Researcher: The target is a winged helix-turn-helix domain-containing protein from Balneolaceae.

Target sequence: MNSSKKKIQIKQVLDELKQEPATSMMLSIRTGILRCNCTRYLNKLEGQGRVTVTKEDKCAVTGYTAKYYSAKPEHFPPETQSNLFGPQRCQV

Starting minibinder: SVSRIKRRVIRKARRLIRKSRGDEQLQDFGWQILETAEETDNEEGLRLFARAVSRQLARVAAEEDEEDEDD

In silico complex, binder last:
Amino acid sequence: MNSSKKKIQIKQVLDELKQEPATSMMLSIRTGILRCNCTRYLNKLEGQGRVTVTKEDKCAVTGYTAKYYSAKPEHFPPETQSNLFGPQRCQV
Amino acid sequence: SVSRIKRRVIRKARRLIRKSRGDEQLQDFGWQILETAEETDNEEGLRLFARAVSRQLARVAAEEDEEDEDD
Repeated sequence: MNSSKKKIQIKQVLDELKQEPATSMMLSIRTGILRCNCTRYLNKLEGQGRVTVTKEDKCAVTGYTAKYYSAKPEHFPPETQSNLFGPQRCQV
Repeated sequence: SVSRIKRRVIRKARRLIRKSRGDEQLQDFGWQILETAEETDNEEGLRLFARAVSRQLARVAAEEDEEDEDD
């Protein structure tokens, strides 16, 4: 509906993730943004390379398994393919 | 004890919905908290919900300079 509201909310989500990794529900309770909107914003930010999924673990709020997102540079994988990249054919 | 905390969260969320007329985002947030609190058995998570709702209630109170109805 309001693209200006969405841009403001996306910035709020990004700012939270620069501080600590969080699930969509954690972001929702900290920002006041609906969880479903937080999920949509996370998808956009991830596609833009601004955030990444660091792990899937139990959410500290709900206790259910959820993705944790982060905007901290140290949490971005340098590449997601290094483990499967060619010369790692060590015997398993 | 978890049921008691859930009822407290729901009561606060209903108050937020009542006090946030004209702010569709806060009303939807209040409803989200009601629904999510019913699914949550984590006492620490429920306390975080209560704190989050209280923070929004404080913002609403600070922004509205009109009379408090019955507080």

Modeller: None of these binders has been made or tested, so structures and binding effects alike are predictions.

Researcher: What is the net effect of K19A on binding?

Modeller: None is predicted. Neither lysine nor alanine at this spot in the binder's first helix keeps in contact with the target. The starting design remains the template.

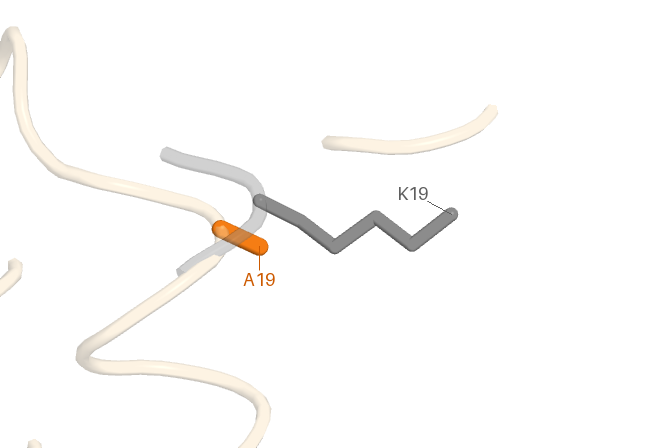
K19A, with no target residue near enough to draw; close-ups show the old side chain in gray, the new in orange and target residues in blue. In every panel, a dashed line is a polar contact in that particular model; the discussion ignores those that don't recur across predictions.

Researcher: Is binding preserved, improved or reduced by Q25E?

Modeller: Improved, in the prediction. Gln25, in the binder's second helix, hydrogen bonds to target Gln9, whereas glutamate forms a salt bridge with target Lys5. The charge pairing probably outweighs a contact lost between binder Phe29 and target Ile29. This variant becomes the template.

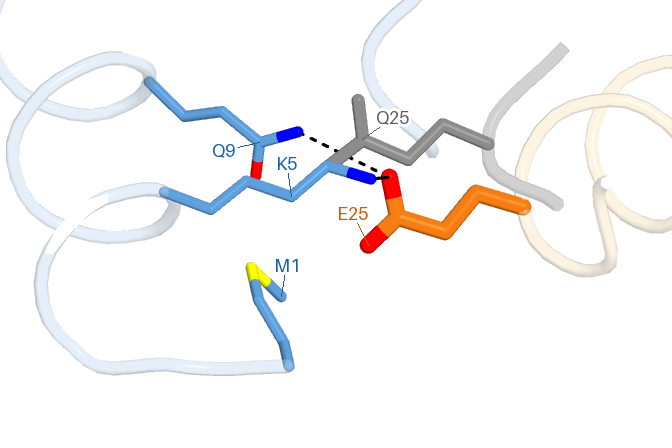
Q25E beside target Met1, Lys5 and Gln9.

Researcher: Do E25D, N42W, L48F and R55K together weaken or strengthen the grip?

Modeller: They are predicted to weaken it greatly, leaving no reliable bound arrangement. In the template, Glu25 pairs with target Lys5, the loop residue Asn42 grazes target Ala60 and Val61, Leu48 rests on target Ile29, and Arg55 brushes target Ile29 and Arg30. No single mutation can be blamed, and none is kept.

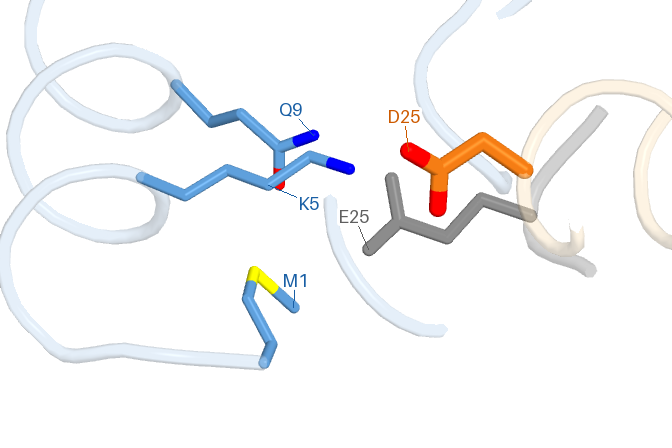
E25D laid onto the template's pose, with target Met1, Lys5 and Gln9.

Researcher: What does F49I do to affinity?

Modeller: It raises predicted affinity substantially. Phe49, in the binder's third helix, lies against target Met25, Ile29 and Val61, while isoleucine keeps only Val61. Target Leu34 also trades binder Gln32 for Glu25 as a packing partner. The contacts alone don't explain the gain, though a smaller hydrophobic side chain may let the helices settle better. Ile49 enters the template.

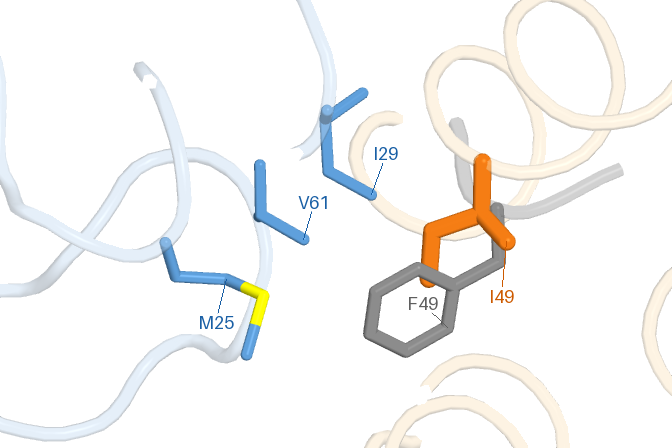
F49I among target Met25, Ile29 and Val61.

Researcher: Evaluate N42M: better binder, worse or equivalent?

Modeller: Equivalent, as modelled. Asn42 in the binder's loop hydrogen bonds to the backbone of target Ala60, and methionine instead leans on target Gly63. The packing seems to compensate for the lost bond. Asn42 stays.

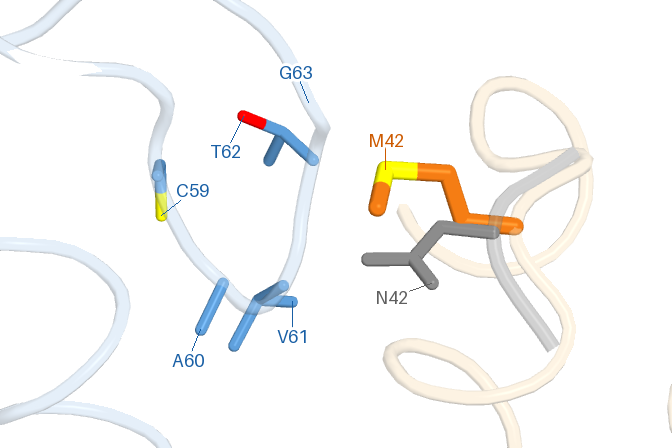
N42M alongside the target stretch from Cys59 to Gly63.

Researcher: What is the net effect of combining E25N, I49Y, A52I and R55K?

Modeller: A large predicted loss, with no dependable placement on the target. In the template, Glu25 meets target Gln9 and Leu34, Ile49 meets Val61, Ala52 sits against Ile29, and Arg55 hydrogen bonds to that isoleucine's backbone. Extra bulk at binder positions 49 and 52 could crowd the interface, but the effects can't be separated. The template stands.

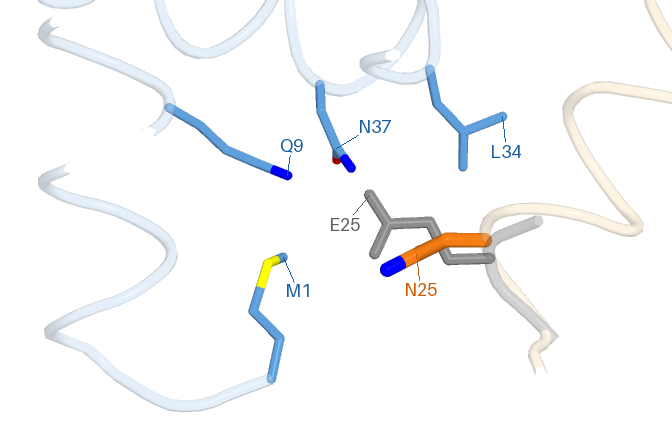
E25N superimposed on the template's pose, near target Met1, Gln9, Leu34 and Asn37.

Researcher: Does F29H preserve, improve or reduce binding?

Modeller: It sharply reduces computed binding. Both rings lie against target Gly32, and binder Leu48 gains a contact with target Ala60, so the contacts give little explanation. Glycine leaves the backbone open to a flat ring, and the more polar histidine may be costlier to bury there. Phe29 stays in the second helix.

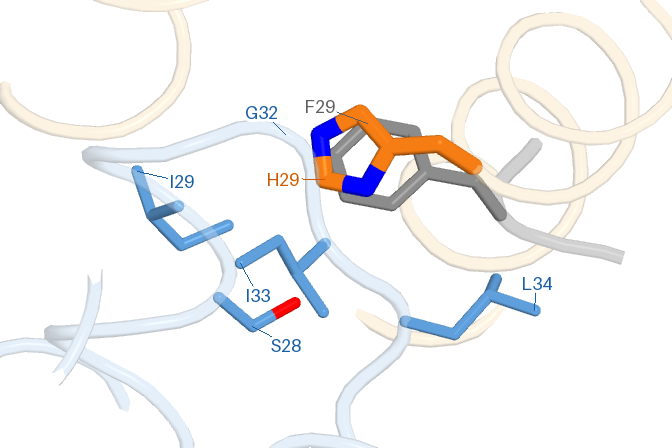
F29H with target Ser28, Ile29, Gly32, Ile33 and Leu34.

Researcher: Does A52V weaken or strengthen the grip?

Modeller: It weakens the predicted grip. Valine touches target Ile29 from the third helix, as alanine does, and new contacts appear between binder Asn42 and target Gly63 and between binder Leu48 and target Ile29. I infer that a branched side chain fits this close approach poorly despite those additions. It is not adopted.

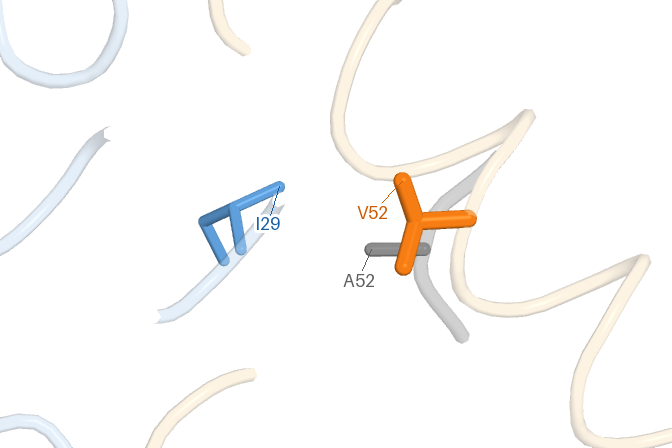
A52V next to target Ile29.

Researcher: What do E25F, E39Q, A52S and R55Y together do to affinity?

Modeller: They lower predicted affinity steeply. Phe25 lies against target Lys5, giving up glutamate's contacts with Gln9 and Leu34. Gln39 loses a faint touch on target Tyr64, and Tyr55 loses arginine's hydrogen bond to the target Ile29 backbone. Ser52 gains a bond to that backbone, and binder Gln32 regains target Leu34. The lost polar contacts may dominate, but the group says little about any one member. The template is unchanged.

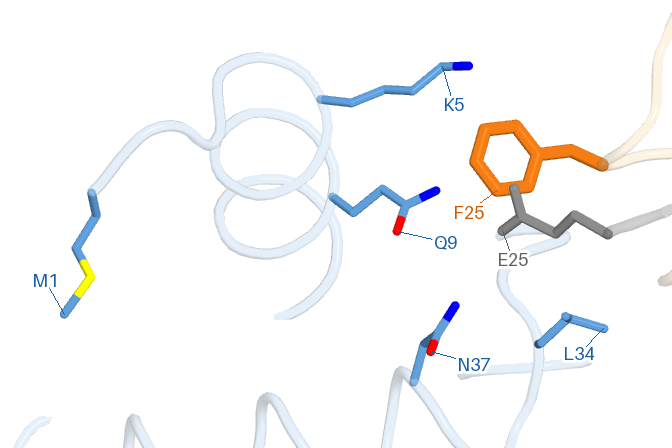
E25F with target Met1, Lys5, Gln9, Leu34 and Asn37.

Researcher: Is E25M a better binder, a worse one or equivalent?

Modeller: Worse, by prediction. The new methionine nestles against target Met1 and Lys5, abandoning the hydrogen bond to Gln9 and the contact with Leu34. Binder Phe29 and Gln32 pick up target Ile29 and Leu34 respectively, apparently without making up the difference. This polar, positively charged patch seems to prefer glutamate, which stays.

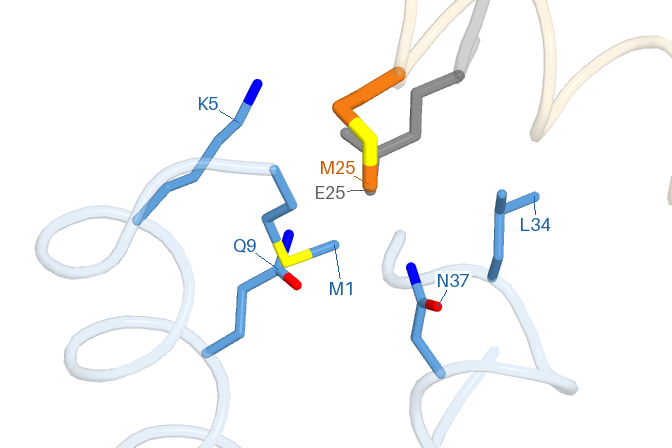
E25M near target Met1, Lys5, Gln9, Leu34 and Asn37.

Researcher: What net effect does G45M have?

Modeller: A severe predicted loss, and the complex no longer takes a trustworthy shape. Gly45, in the binder's third helix, just skims target Ala60 and Val61. That target loop probably needs the room glycine leaves, so the template keeps it.

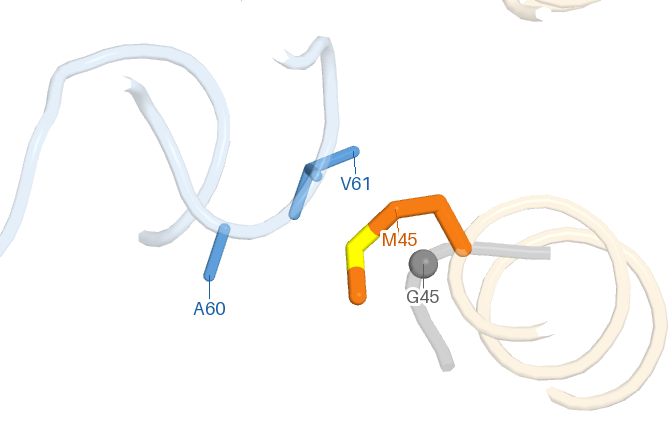
G45M facing target Ala60 and Val61.

Researcher: Is binding preserved, improved or reduced after L48F?

Modeller: Reduced, according to the prediction. Leu48 in the third helix only brushes target Ile29, Ala60 and Val61, while phenylalanine presses against Ile29, Arg30 and Val61. More contact need not mean a better fit, and the rigid ring may disturb how neighbouring residues sit. Leucine remains.

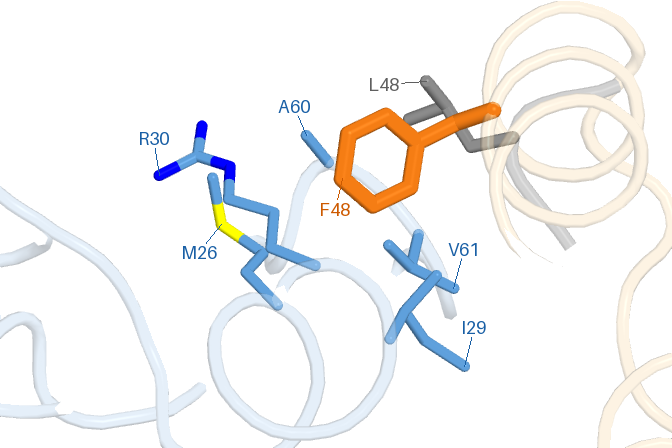
L48F amid target Met26, Ile29, Arg30, Ala60 and Val61.

Researcher: Does Q32E loosen or tighten the grip?

Modeller: It is expected to loosen it. Gln32, in the second helix, hydrogen bonds to target Ser28 and the backbone of Arg35. Glutamate keeps the backbone bond and lies along Leu34 and Arg35, but loses Ser28 and forms no salt bridge. Binder Leu48 also reaches target Ala60. Glutamine can both donate and accept hydrogen bonds, which may be why it suits this site, and it is retained.

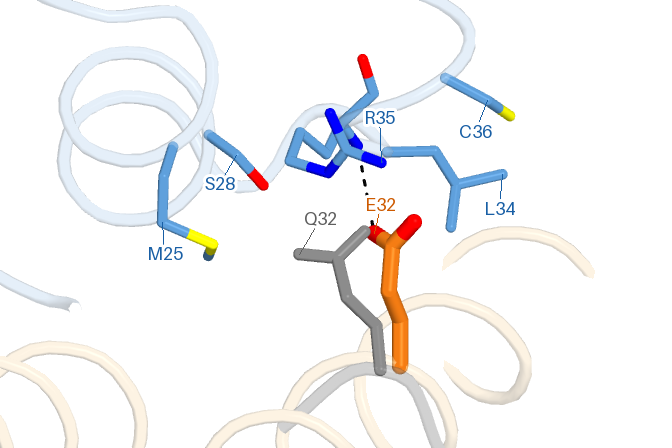
Q32E with target Met25, Ser28, Leu34, Arg35 and Cys36.

Researcher: What does A52S alone do to affinity?

Modeller: It raises computed affinity. Serine keeps alanine's packing against target Ile29 and adds a hydrogen bond to its backbone. It seems small enough to fit where valine fares poorly, while offering a useful hydroxyl. Its earlier appearance in a losing combination hid this benefit. Ser52 joins the template.

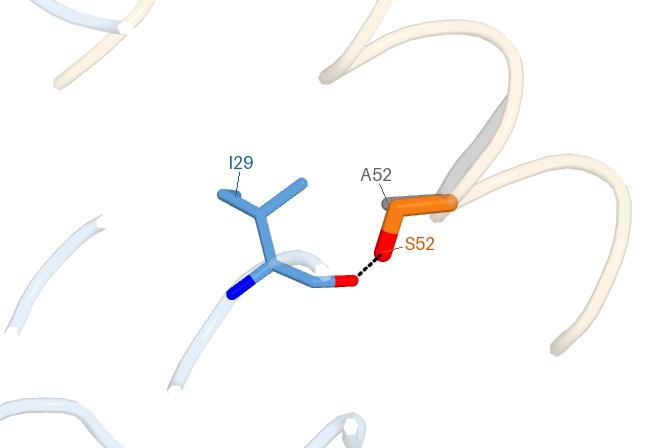
A52S beside target Ile29.

Researcher: How does T36V rate: better, worse or equivalent?

Modeller: Equivalent, in the model. Threonine and valine have similar shapes, and both rest against target Met25 from the second helix. Shape appears to matter more than the hydroxyl here. Thr36 stays.

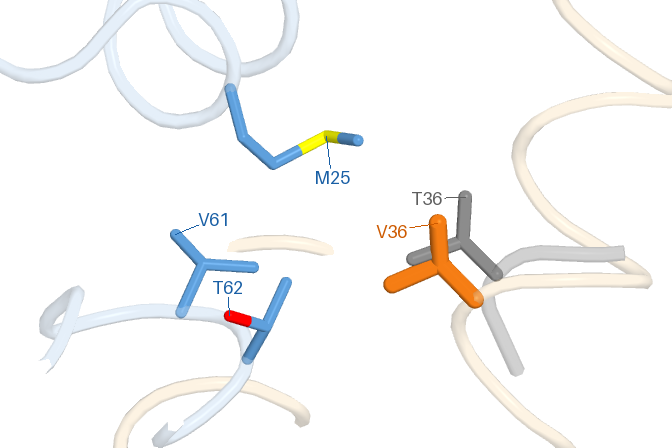
T36V near target Met25, Val61 and Thr62.

Researcher: What is the net effect of E39M?

Modeller: No net effect is predicted. Glutamate and methionine alike only graze target Tyr64 from the second helix, so charge seems unimportant at this edge. The template keeps Glu39.

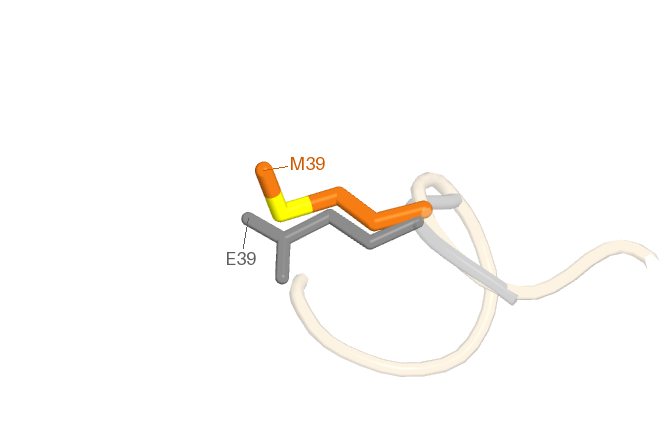
E39M, with no target residue close enough to be shown.

Researcher: Does E63A preserve, improve or reduce binding?

Modeller: It preserves predicted binding. This position, far along the binder's third helix, makes no lasting contact with the target as either residue. The mutation is not carried forward.

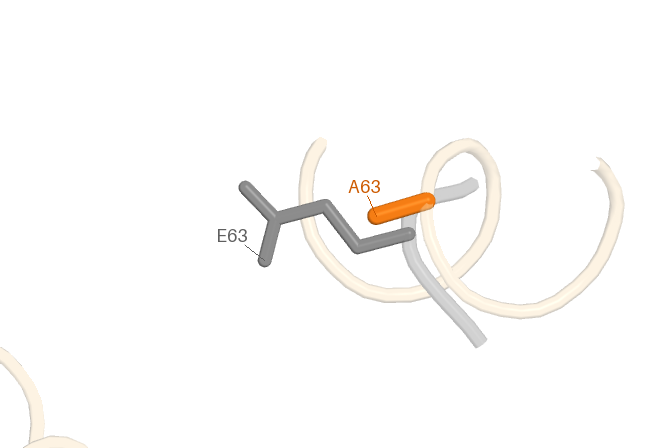
E63A, with no target residue within drawing range.

Researcher: Do D28A, A58R, E64T and E69A together weaken or strengthen the grip?

Modeller: They strengthen the modelled grip. Position 28, in the second helix, lies against target Leu34 as either aspartate or alanine. The others, in the third helix, have no stable target contact before or after. Removing a charge beside a leucine could help, as could making the binder less acidic overall, but the contacts don't settle it and no mutation can take the credit. All four enter the template.

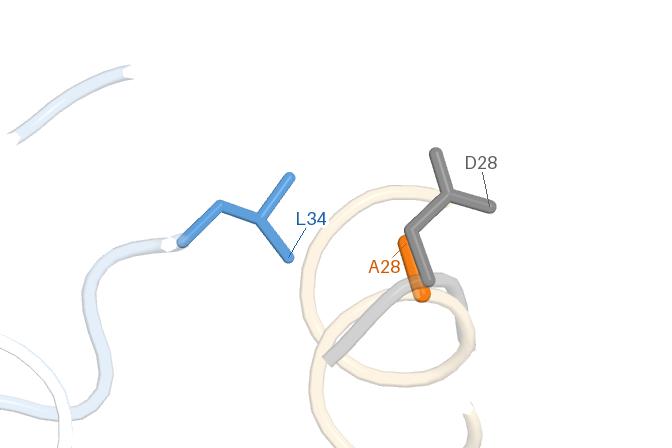
D28A against target Leu34.

Researcher: What does L48F do to affinity on this template?

Modeller: It lowers predicted affinity again. Leu48 now rests on target Ala60. Phenylalanine trades that for Ile29, Arg30 and Val61, and binder Thr40 loses its contact with target Thr62. The ring may shift the binder away from that target loop. Leu48 stays.

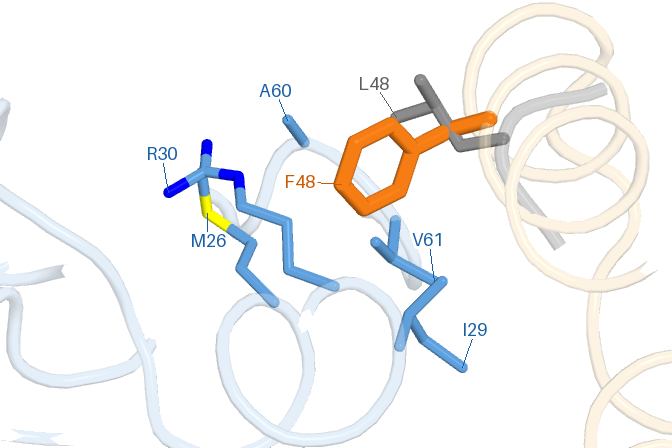
L48F with target Met26, Ile29, Arg30, Ala60 and Val61.

Researcher: Which design is best overall?

Modeller: The template carrying Q25E, D28A, F49I, A52S, A58R, E64T and E69A. It is predicted to bind far better than the starting design, with a confidently modelled interface.

Final sequence: SVSRIKRRVIRKARRLIRKSRGDEELQAFGWQILETAEETDNEEGLRLIARSVSRQLRRVAAETDEEDADD

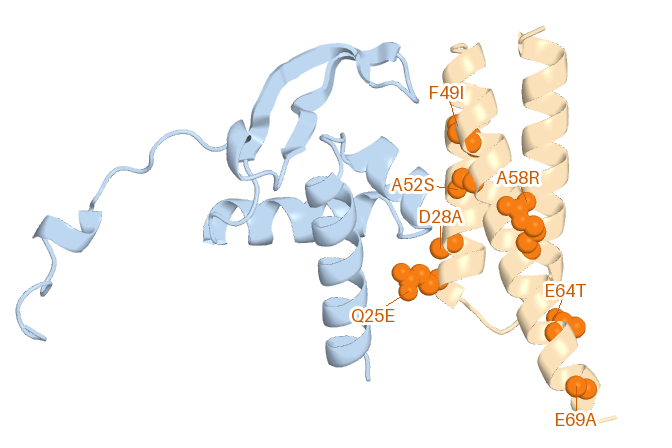
The whole final complex, with the target in pale blue, the binder in pale orange and side chains that differ from the start as orange spheres.

Researcher: What does this target want from a binder?

Modeller: From the second helix, the predictions favor glutamate at 25, which in the final design pairs with target Lys5, hydrogen bonds to Gln9 and touches Leu34. They favor phenylalanine at 29 over target Gly32, and glutamine at 32 for bonds to target Ser28 and the Arg35 backbone. Binder Ala28 lies against target Leu34, though its own contribution is unresolved, and either threonine or valine serves at 36 against target Met25.

From the third helix, they favor modest size: glycine at 45, leucine at 48 by target Ala60, isoleucine at 49 against target Ile29 and Val61, and serine at 52 bonding to the target Ile29 backbone. Binder Arg55 bonds to the backbone of target Ile29 and Arg30, but is never varied alone. In the binder's loop, Thr40 and Asn42 meet the target from Ala60 to Thr62, with methionine tolerated at 42. Binder positions 19, 39 and 63 appear to matter little.

The predictions argue against methionine at 25, histidine at 29 and glutamate at 32. They also disfavor extra bulk along the third helix, whether methionine at 45, phenylalanine at 48 or 49, or valine at 52, even where it adds contacts.